# Fitting a minibinder to an HPt domain

A lone tyrosine sat at one edge of this binding site, near a patch of leucine, isoleucine and valine side chains flanked by acids, lysines and histidines. The site belonged to our target, an HPt domain-containing protein from Flavobacteriaceae.

Here is the target sequence: METPNLKVIQQYAQGDAETEKILLDIVIEEFPEEKENYYLHLEAKDSKKTQEAVHKIKHKISILGLEKSYEIANTYEANLLENNFDLQNEFHQILENITSFIASL

And here is the starting design, a helical minibinder of 88 residues: SEEEEEELEEELEEYFEKIEEIFEKVEEVVEEQGSDRLSEVEFIARLFKRGIKEGEKGNKQMALRIFKAAYKMFQQALEELEEEEEEQ

Computed backbone of the complex, before any changes:
Amino acid sequence: METPNLKVIQQYAQGDAETEKILLDIVIEEFPEEKENYYLHLEAKDSKKTQEAVHKIKHKISILGLEKSYEIANTYEANLLENNFDLQNEFHQILENITSFIASL
Amino acid sequence: SEEEEEELEEELEEYFEKIEEIFEKVEEVVEEQGSDRLSEVEFIARLFKRGIKEGEKGNKQMALRIFKAAYKMFQQALEELEEEEEEQ
């Protein structure tokens, strides 16, 4: 299972711990709302708005160093543009991995 | 000191201009190549806005650190877009 990490955040902060915390805090602040918004649109079966929500979350996936999860999210997003929900369960696992990571901080 | 504050303000202005320039360049590449890096650009813009808010509160050193991180993220995004060759 691919595990979230702070390597990307650390690179951008260039060794400055205060900047690392600011970047991480933005992720922590925004992700729960983005996850809730995703499920709201998924429940409504609005595949276009679901795709838009996935698109937003993909950036958080990237910044948490989740390269393989990013590719899964890419494919899921493309499926949603065609009103296809394949890879939904895989994407939800990614969301729970991030949720658990944030909770462990 | 007044000298340190003036240098900080000059540096902030320099980074503000650098970020605007790179942001325009990344937008141009995204429009031409149809890259799905737009969400990354949006996050960086929000980070930049956070830095502006810190500067408005008087936290100019923090604003500069945030601007430097945002600039680095834009540079990396641009480099990755330029390395993406191949979809067609």

Every structure and binding effect I describe was predicted by computation, not measured.

At the start, the binder's second helix laid F43 and L47 on the hydrophobic patch, while its R46 and R50 formed salt bridges with target E30 and E29. The third helix brought K72, M73 and Q76 against the target's tyrosine, Y12. A script chose the replacements, and each step began from the running best.

## Step 1: L47W+K72W

With L47W+K72W, the binder was predicted to bind the target less readily. Binder L47 had rested on target L23 and I26, and binder K72 on target Y12, but the variant could not be placed reliably. The bulky tryptophans may have crowded the interface, although we cannot blame either individually. The starting design stayed.

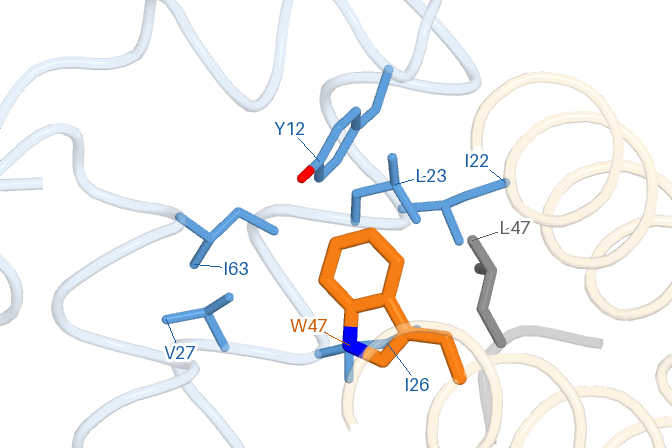
L47W near target I22, L23, I26 and V27, with the old side chain gray, the new one orange and target residues blue. The close-ups each come from a single predicted structure, whose polar contacts are dashed; the text follows the consensus of the predictions, so the two can differ.

## Step 2: K72R

Taken alone, K72R was expected to bind more tightly than the running best. The lysine had simply leaned on target Y12, whereas arginine hydrogen-bonded to that residue's backbone and lay against target Q14. Its longer reach and hydrogen-donating guanidinium group probably suited this spot, where a target helix gave way to a loop. K72R was carried forward.

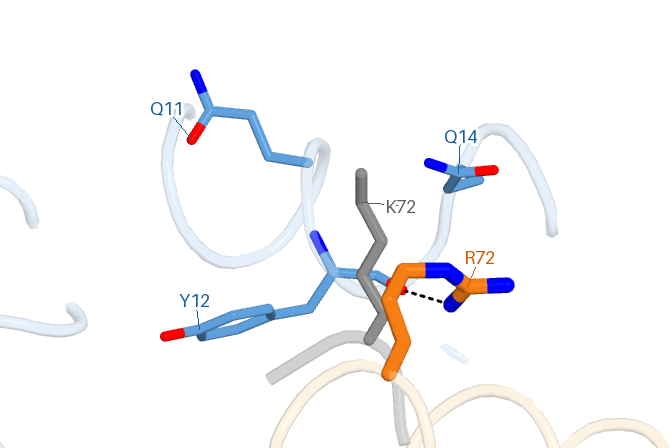
K72R beside target Q11, Y12 and Q14.

## Step 3: D36N+L47M

Against the running best, D36N+L47M was predicted to make a poorer binder. Asparagine at 36 preserved a backbone hydrogen bond to target H55. Methionine at 47 still met target L23 but lost I26, as did binder R50. Thinner coverage of the hydrophobic patch was a plausible cause, though the charge at 36 had changed too. Neither replacement was kept.

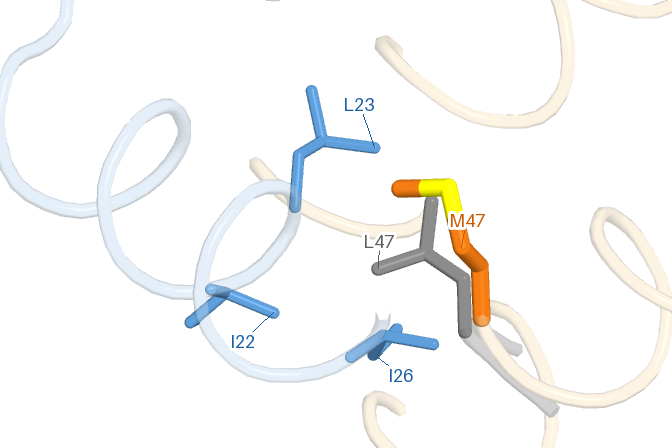
L47M with target I22, L23 and I26.

## Step 4: D36L+M73W

Carrying D36L+M73W, the modelled binder bound far less readily. No dependable arrangement emerged, so we cannot trace what became of the backbone bond from binder 36 to target H55, or the contact between binder 73 and target Y12. Tryptophan may have been too large there, but leucine also removed a charge. The pair was dropped.

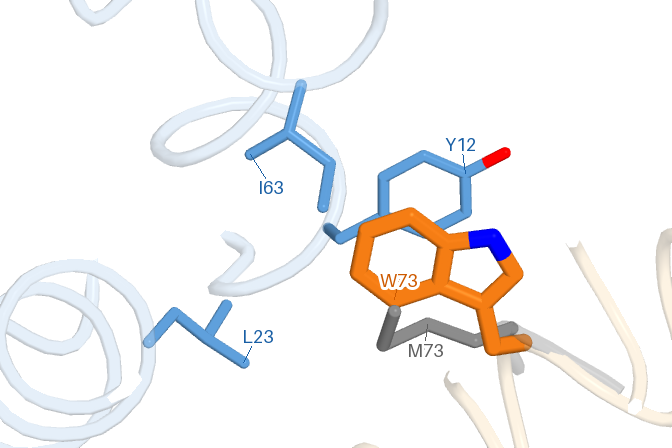
M73W with target Y12, L23 and I63.

## Step 5: A69V+M73F

The A69V+M73F variant was expected to bind far less tightly than the running best. On the binder's third helix, A69 had grazed target Y12 and T19, and M73, a turn away, had pressed against the same tyrosine. Enlarging both left the complex uncertain, perhaps because there was little spare room. Both were discarded.

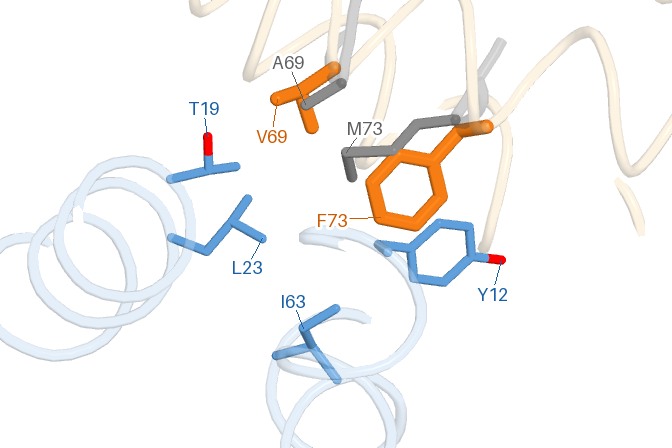
A69V+M73F among target Y12, T19, L23 and I63.

## Step 6: E40D+R46M

Compared with the running best, E40D+R46M left a poorer binder in the prediction. The shorter acid at 40 lost target H59 and only brushed S62. Methionine at 46 removed a positive charge from beside target K60, but sacrificed the salt bridge to E30.

Elsewhere, binder E42 picked up target H55 and H59, while binder D36 lost its bond to H55 and F43 slipped off target I26 and V27. The losses apparently outweighed the gains, and the running best stood.

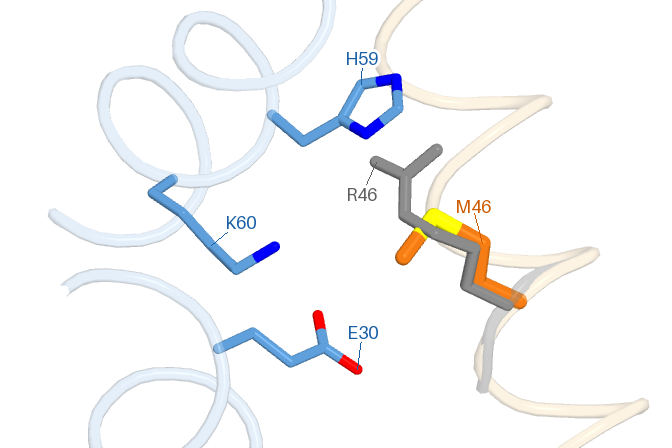
R46M near target E30, H59 and K60, with the old binder laid onto the new pose.

## Step 7: M73L

With M73L, the binder was computed to bind far less readily. Leucine still touched target Y12, so the local contacts did not explain the drop. Farther off, binder D36, E40 and F43 lost contacts with target H55, H59 and V27 respectively, although binder E42 gained a hydrogen bond to H59. A shorter, branched side chain may have changed how the whole binder sat. Methionine stayed.

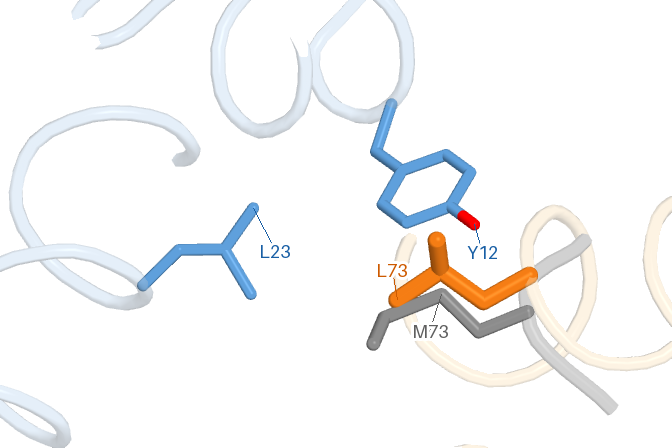
M73L beside target Y12 and L23.

## Step 8: L47F

On its own, L47F was predicted to bind more tightly than the running best. Phenylalanine retained leucine's contacts with target L23 and I26 and extended them to T19 and I22. Those residues lined one face of a target helix, and a broad, flat ring probably buried more of that largely nonpolar surface. L47F joined K72R.

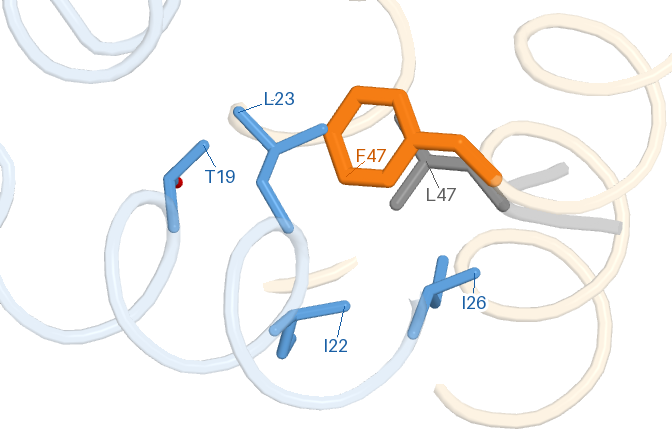
L47F with target T19, I22, L23 and I26.

## Step 9: L38T+R46F

Against the running best, L38T+R46F was predicted to give a far poorer binder. Threonine at 38 lost a glancing contact with target H55. Phenylalanine at 46 lay against target E30 but could not pair with its charge, a likely cost. Binder R65 gained target E18, yet binder D36 lost a salt bridge it had by then formed with target K58, and E40 and F43 left target H59 and I26. Neither replacement survived.

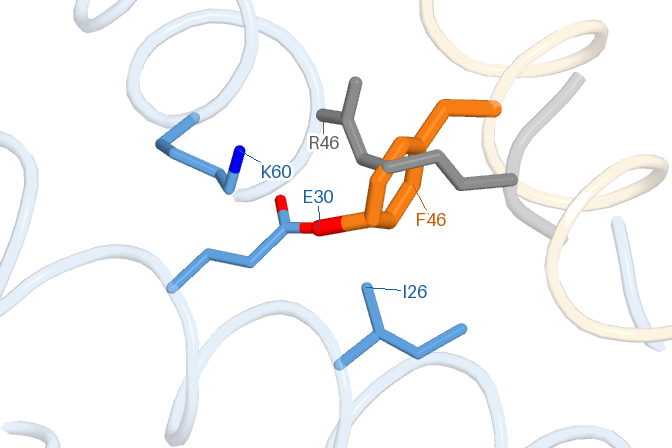
R46F near target I26, E30 and K60.

## Step 10: F47M

Given F47M, the binder was expected to bind far less readily. Methionine reached target L23 and I26 but gave up T19 and I22, precisely what the ring had added. Binder D36 also lost its bridge to target K58, and binder M73 a contact it had acquired with target L23. Hydrophobicity alone seemed insufficient without the ring's breadth, and F47 remained.

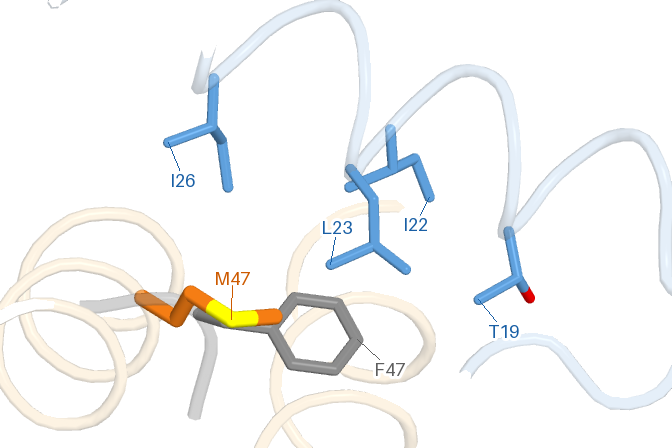
F47M with target T19, I22, L23 and I26.

## Step 11: M73L

Taken alone, now with F47 present, M73L was predicted to bind far less tightly than the running best. Here we can see a local difference: methionine spanned target Y12 and L23, while leucine reached only Y12. Binder D36, E40 and F43 also parted from target K58, H59 and I26, though binder R65 gained target E18. Methionine's length probably mattered, and it was retained.

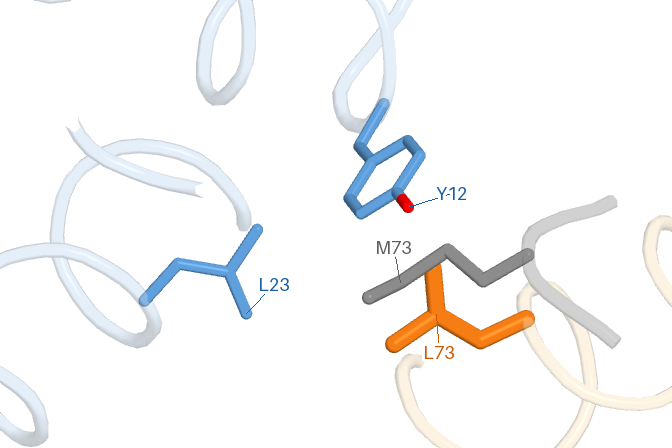
M73L shown with target Y12 and L23.

## Step 12: R50K

Against the running best, R50K was predicted to leave binding about unchanged. Like arginine, lysine lay along target I22 and I26 and formed a salt bridge with E29. Both offer a long aliphatic stem with a positive tip, which appeared to be what this second-helix position required. With no clear gain, R50 stayed.

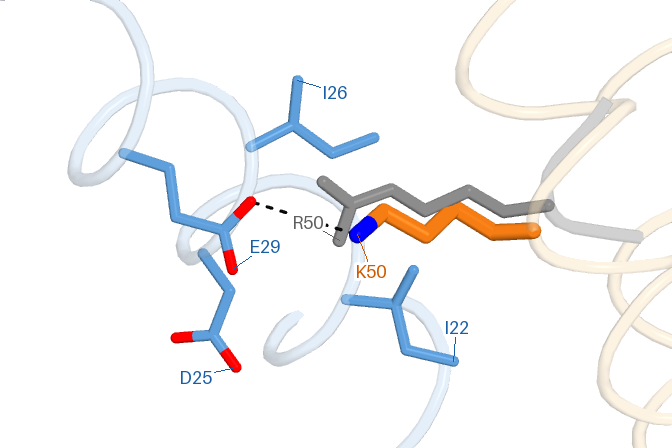
R50K beside target I22, D25, I26 and E29.

## Step 13: R50H

With R50H, the modelled binder bound less readily. Histidine kept target I22 but lost I26 and the bridge to E29, and binder D36 lost its bridge to target K58. Being shorter and mostly uncharged at neutral pH, histidine presumably lacked both the stem and the tip. It was set aside.

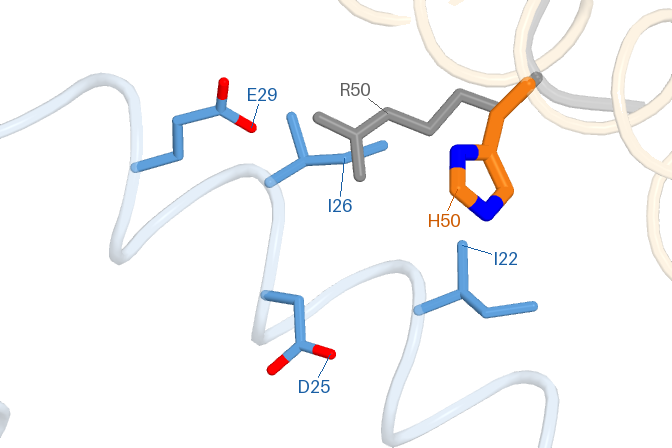
R50H beside target I22, D25, I26 and E29.

## Step 14: R37Q

By itself, R37Q was expected to bind about as tightly as the running best. Either side chain, early in the second helix, only skimmed target H55. Binder F43 gained a contact with target K60, while binder D36 lost its bridge to target K58. The arginine seemed to contribute little, but the replacement was not adopted.

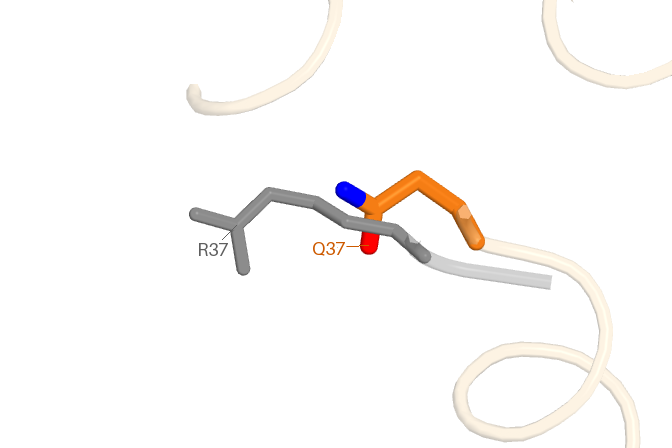
R37Q, with no target residue close enough to be drawn.

## Step 15: S39N+E40L

Relative to the running best, S39N+E40L was computed to make a far poorer binder. Position 39 traded target H55 for K56 and H59, leucine at 40 still met H59, and binder D36 gained a contact with H55. These contacts offered no clear explanation, though removing an acid near a lysine-rich surface may have contributed. The pair was dropped.

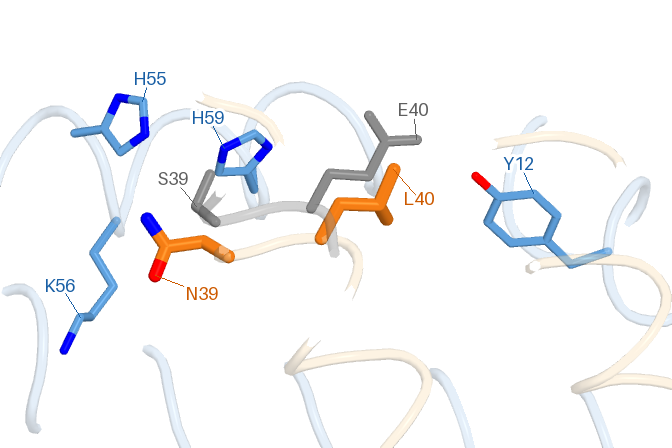
S39N+E40L with target Y12, H55, K56 and H59.

## Step 16: S39Y+R50A

Bearing S39Y+R50A, the binder was predicted to bind far less readily. Tyrosine at 39 kept target H55 and added K56, but alanine at 50 scarcely reached target I22 and lost I26 and the E29 salt bridge. Binder R72 also lost its hydrogen bond to target Y12. Shortening position 50 was a likely cost, given the histidine result, although the tyrosine could have shared the blame. Neither was kept.

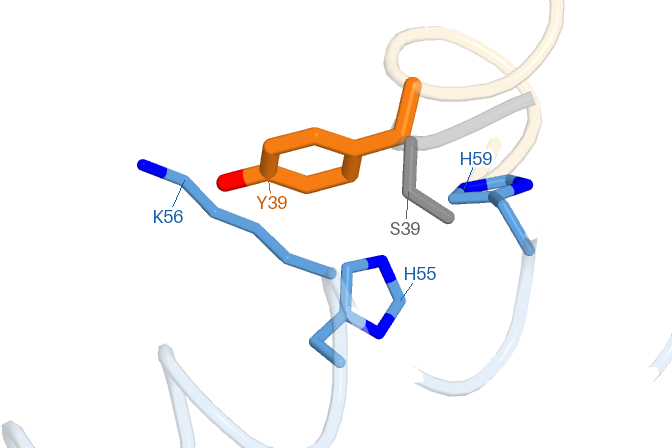
S39Y near target H55, K56 and H59.

## Step 17: D36Q+M62L

The D36Q+M62L variant was expected to bind more tightly than the running best. Glutamine at 36 exchanged the salt bridge with target K58 for a hydrogen bond. On the third helix, leucine at 62 held on to target E18 and added I22, perhaps sealing the hydrophobic patch's edge more fully. We cannot divide the credit, and both were carried forward.

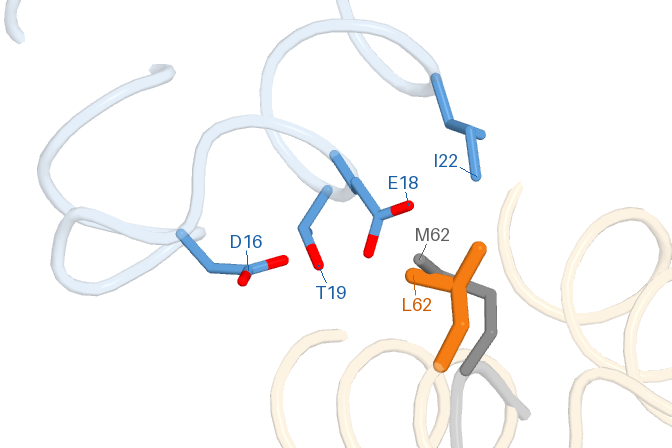
M62L among target D16, E18, T19 and I22.

## Step 18: R37D+E40Y

Against the running best, R37D+E40Y was predicted to make a better binder. Where arginine had hardly met target H55, aspartate hydrogen-bonded to both H55 and H59. Tyrosine took over glutamate's contact with H59. Histidines can donate hydrogen bonds to acids and nestle against aromatic rings, so either replacement might have helped.

Binder Q36 also gained a hydrogen bond to target Q51, and binder R72 settled against target Y12, while binder F43 and R46 lost packing with target H59 and E30. Both replacements were kept.

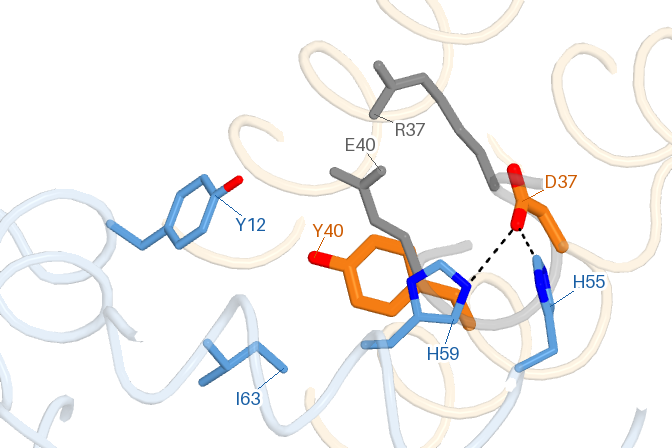
R37D+E40Y with target Y12, H55, H59 and I63.

## Step 19: E7R+M73L

With E7R+M73L, the binder was computed to bind far less readily. Position 7, on the first helix, had no lasting target contact before or after. Leucine at 73 again kept target Y12 and lost L23. Binder D37 lost its bond to target H59, and binder R72 its packing against Y12. The earlier single replacements made M73L the likelier cause, and the pair was rejected.

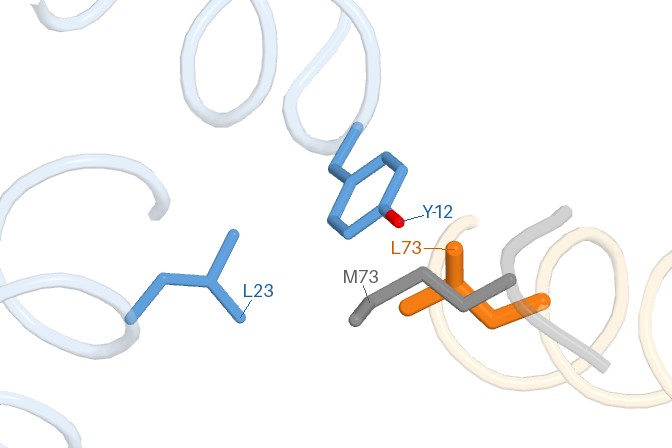
M73L next to target Y12 and L23.

## The final design

The overall best came from step 18 and carried D36Q+R37D+E40Y+L47F+M62L+K72R. It was predicted to bind far better than the starting design, with a confidently modelled interface.

Here is its sequence: SEEEEEELEEELEEYFEKIEEIFEKVEEVVEEQGSQDLSYVEFIARFFKRGIKEGEKGNKQLALRIFKAAYRMFQQALEELEEEEEEQ

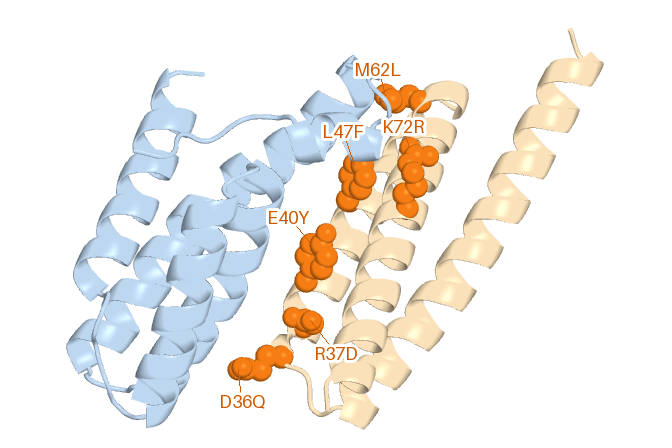
The whole final complex, with the target pale blue, the binder pale orange and side chains that differ from the start as orange spheres.

## What this target wanted from a binder

At the centre, the predictions favored aromatic rings on the hydrophobic patch: binder F43 against target L23, I26, V27 and I63, and binder F47 across target T19, I22, L23 and I26. Binder L62 and I66 added nonpolar cover at target I22. Around target Y12, they favored arginine at binder 72, bonding to the backbone, and a long, unbranched methionine at 73.

Along the acidic rim, the favored design placed long, positive side chains, with binder R46 facing target E30, R50 facing E29, and R65 facing D16 and E18. Lysine served about equally at 50. Near the target's histidines, it placed glutamine at binder 36, aspartate at 37, a small serine at 39 and tyrosine at 40, though the gains there came only from paired replacements.

The predictions argued most directly against leucine at binder 73, methionine in place of the ring at 47, and histidine at 50. Less directly, through paired replacements, they disfavored large rings at 73, tryptophans at 47 and 72, larger side chains at 39, and removing the positive charge at 46 or 50.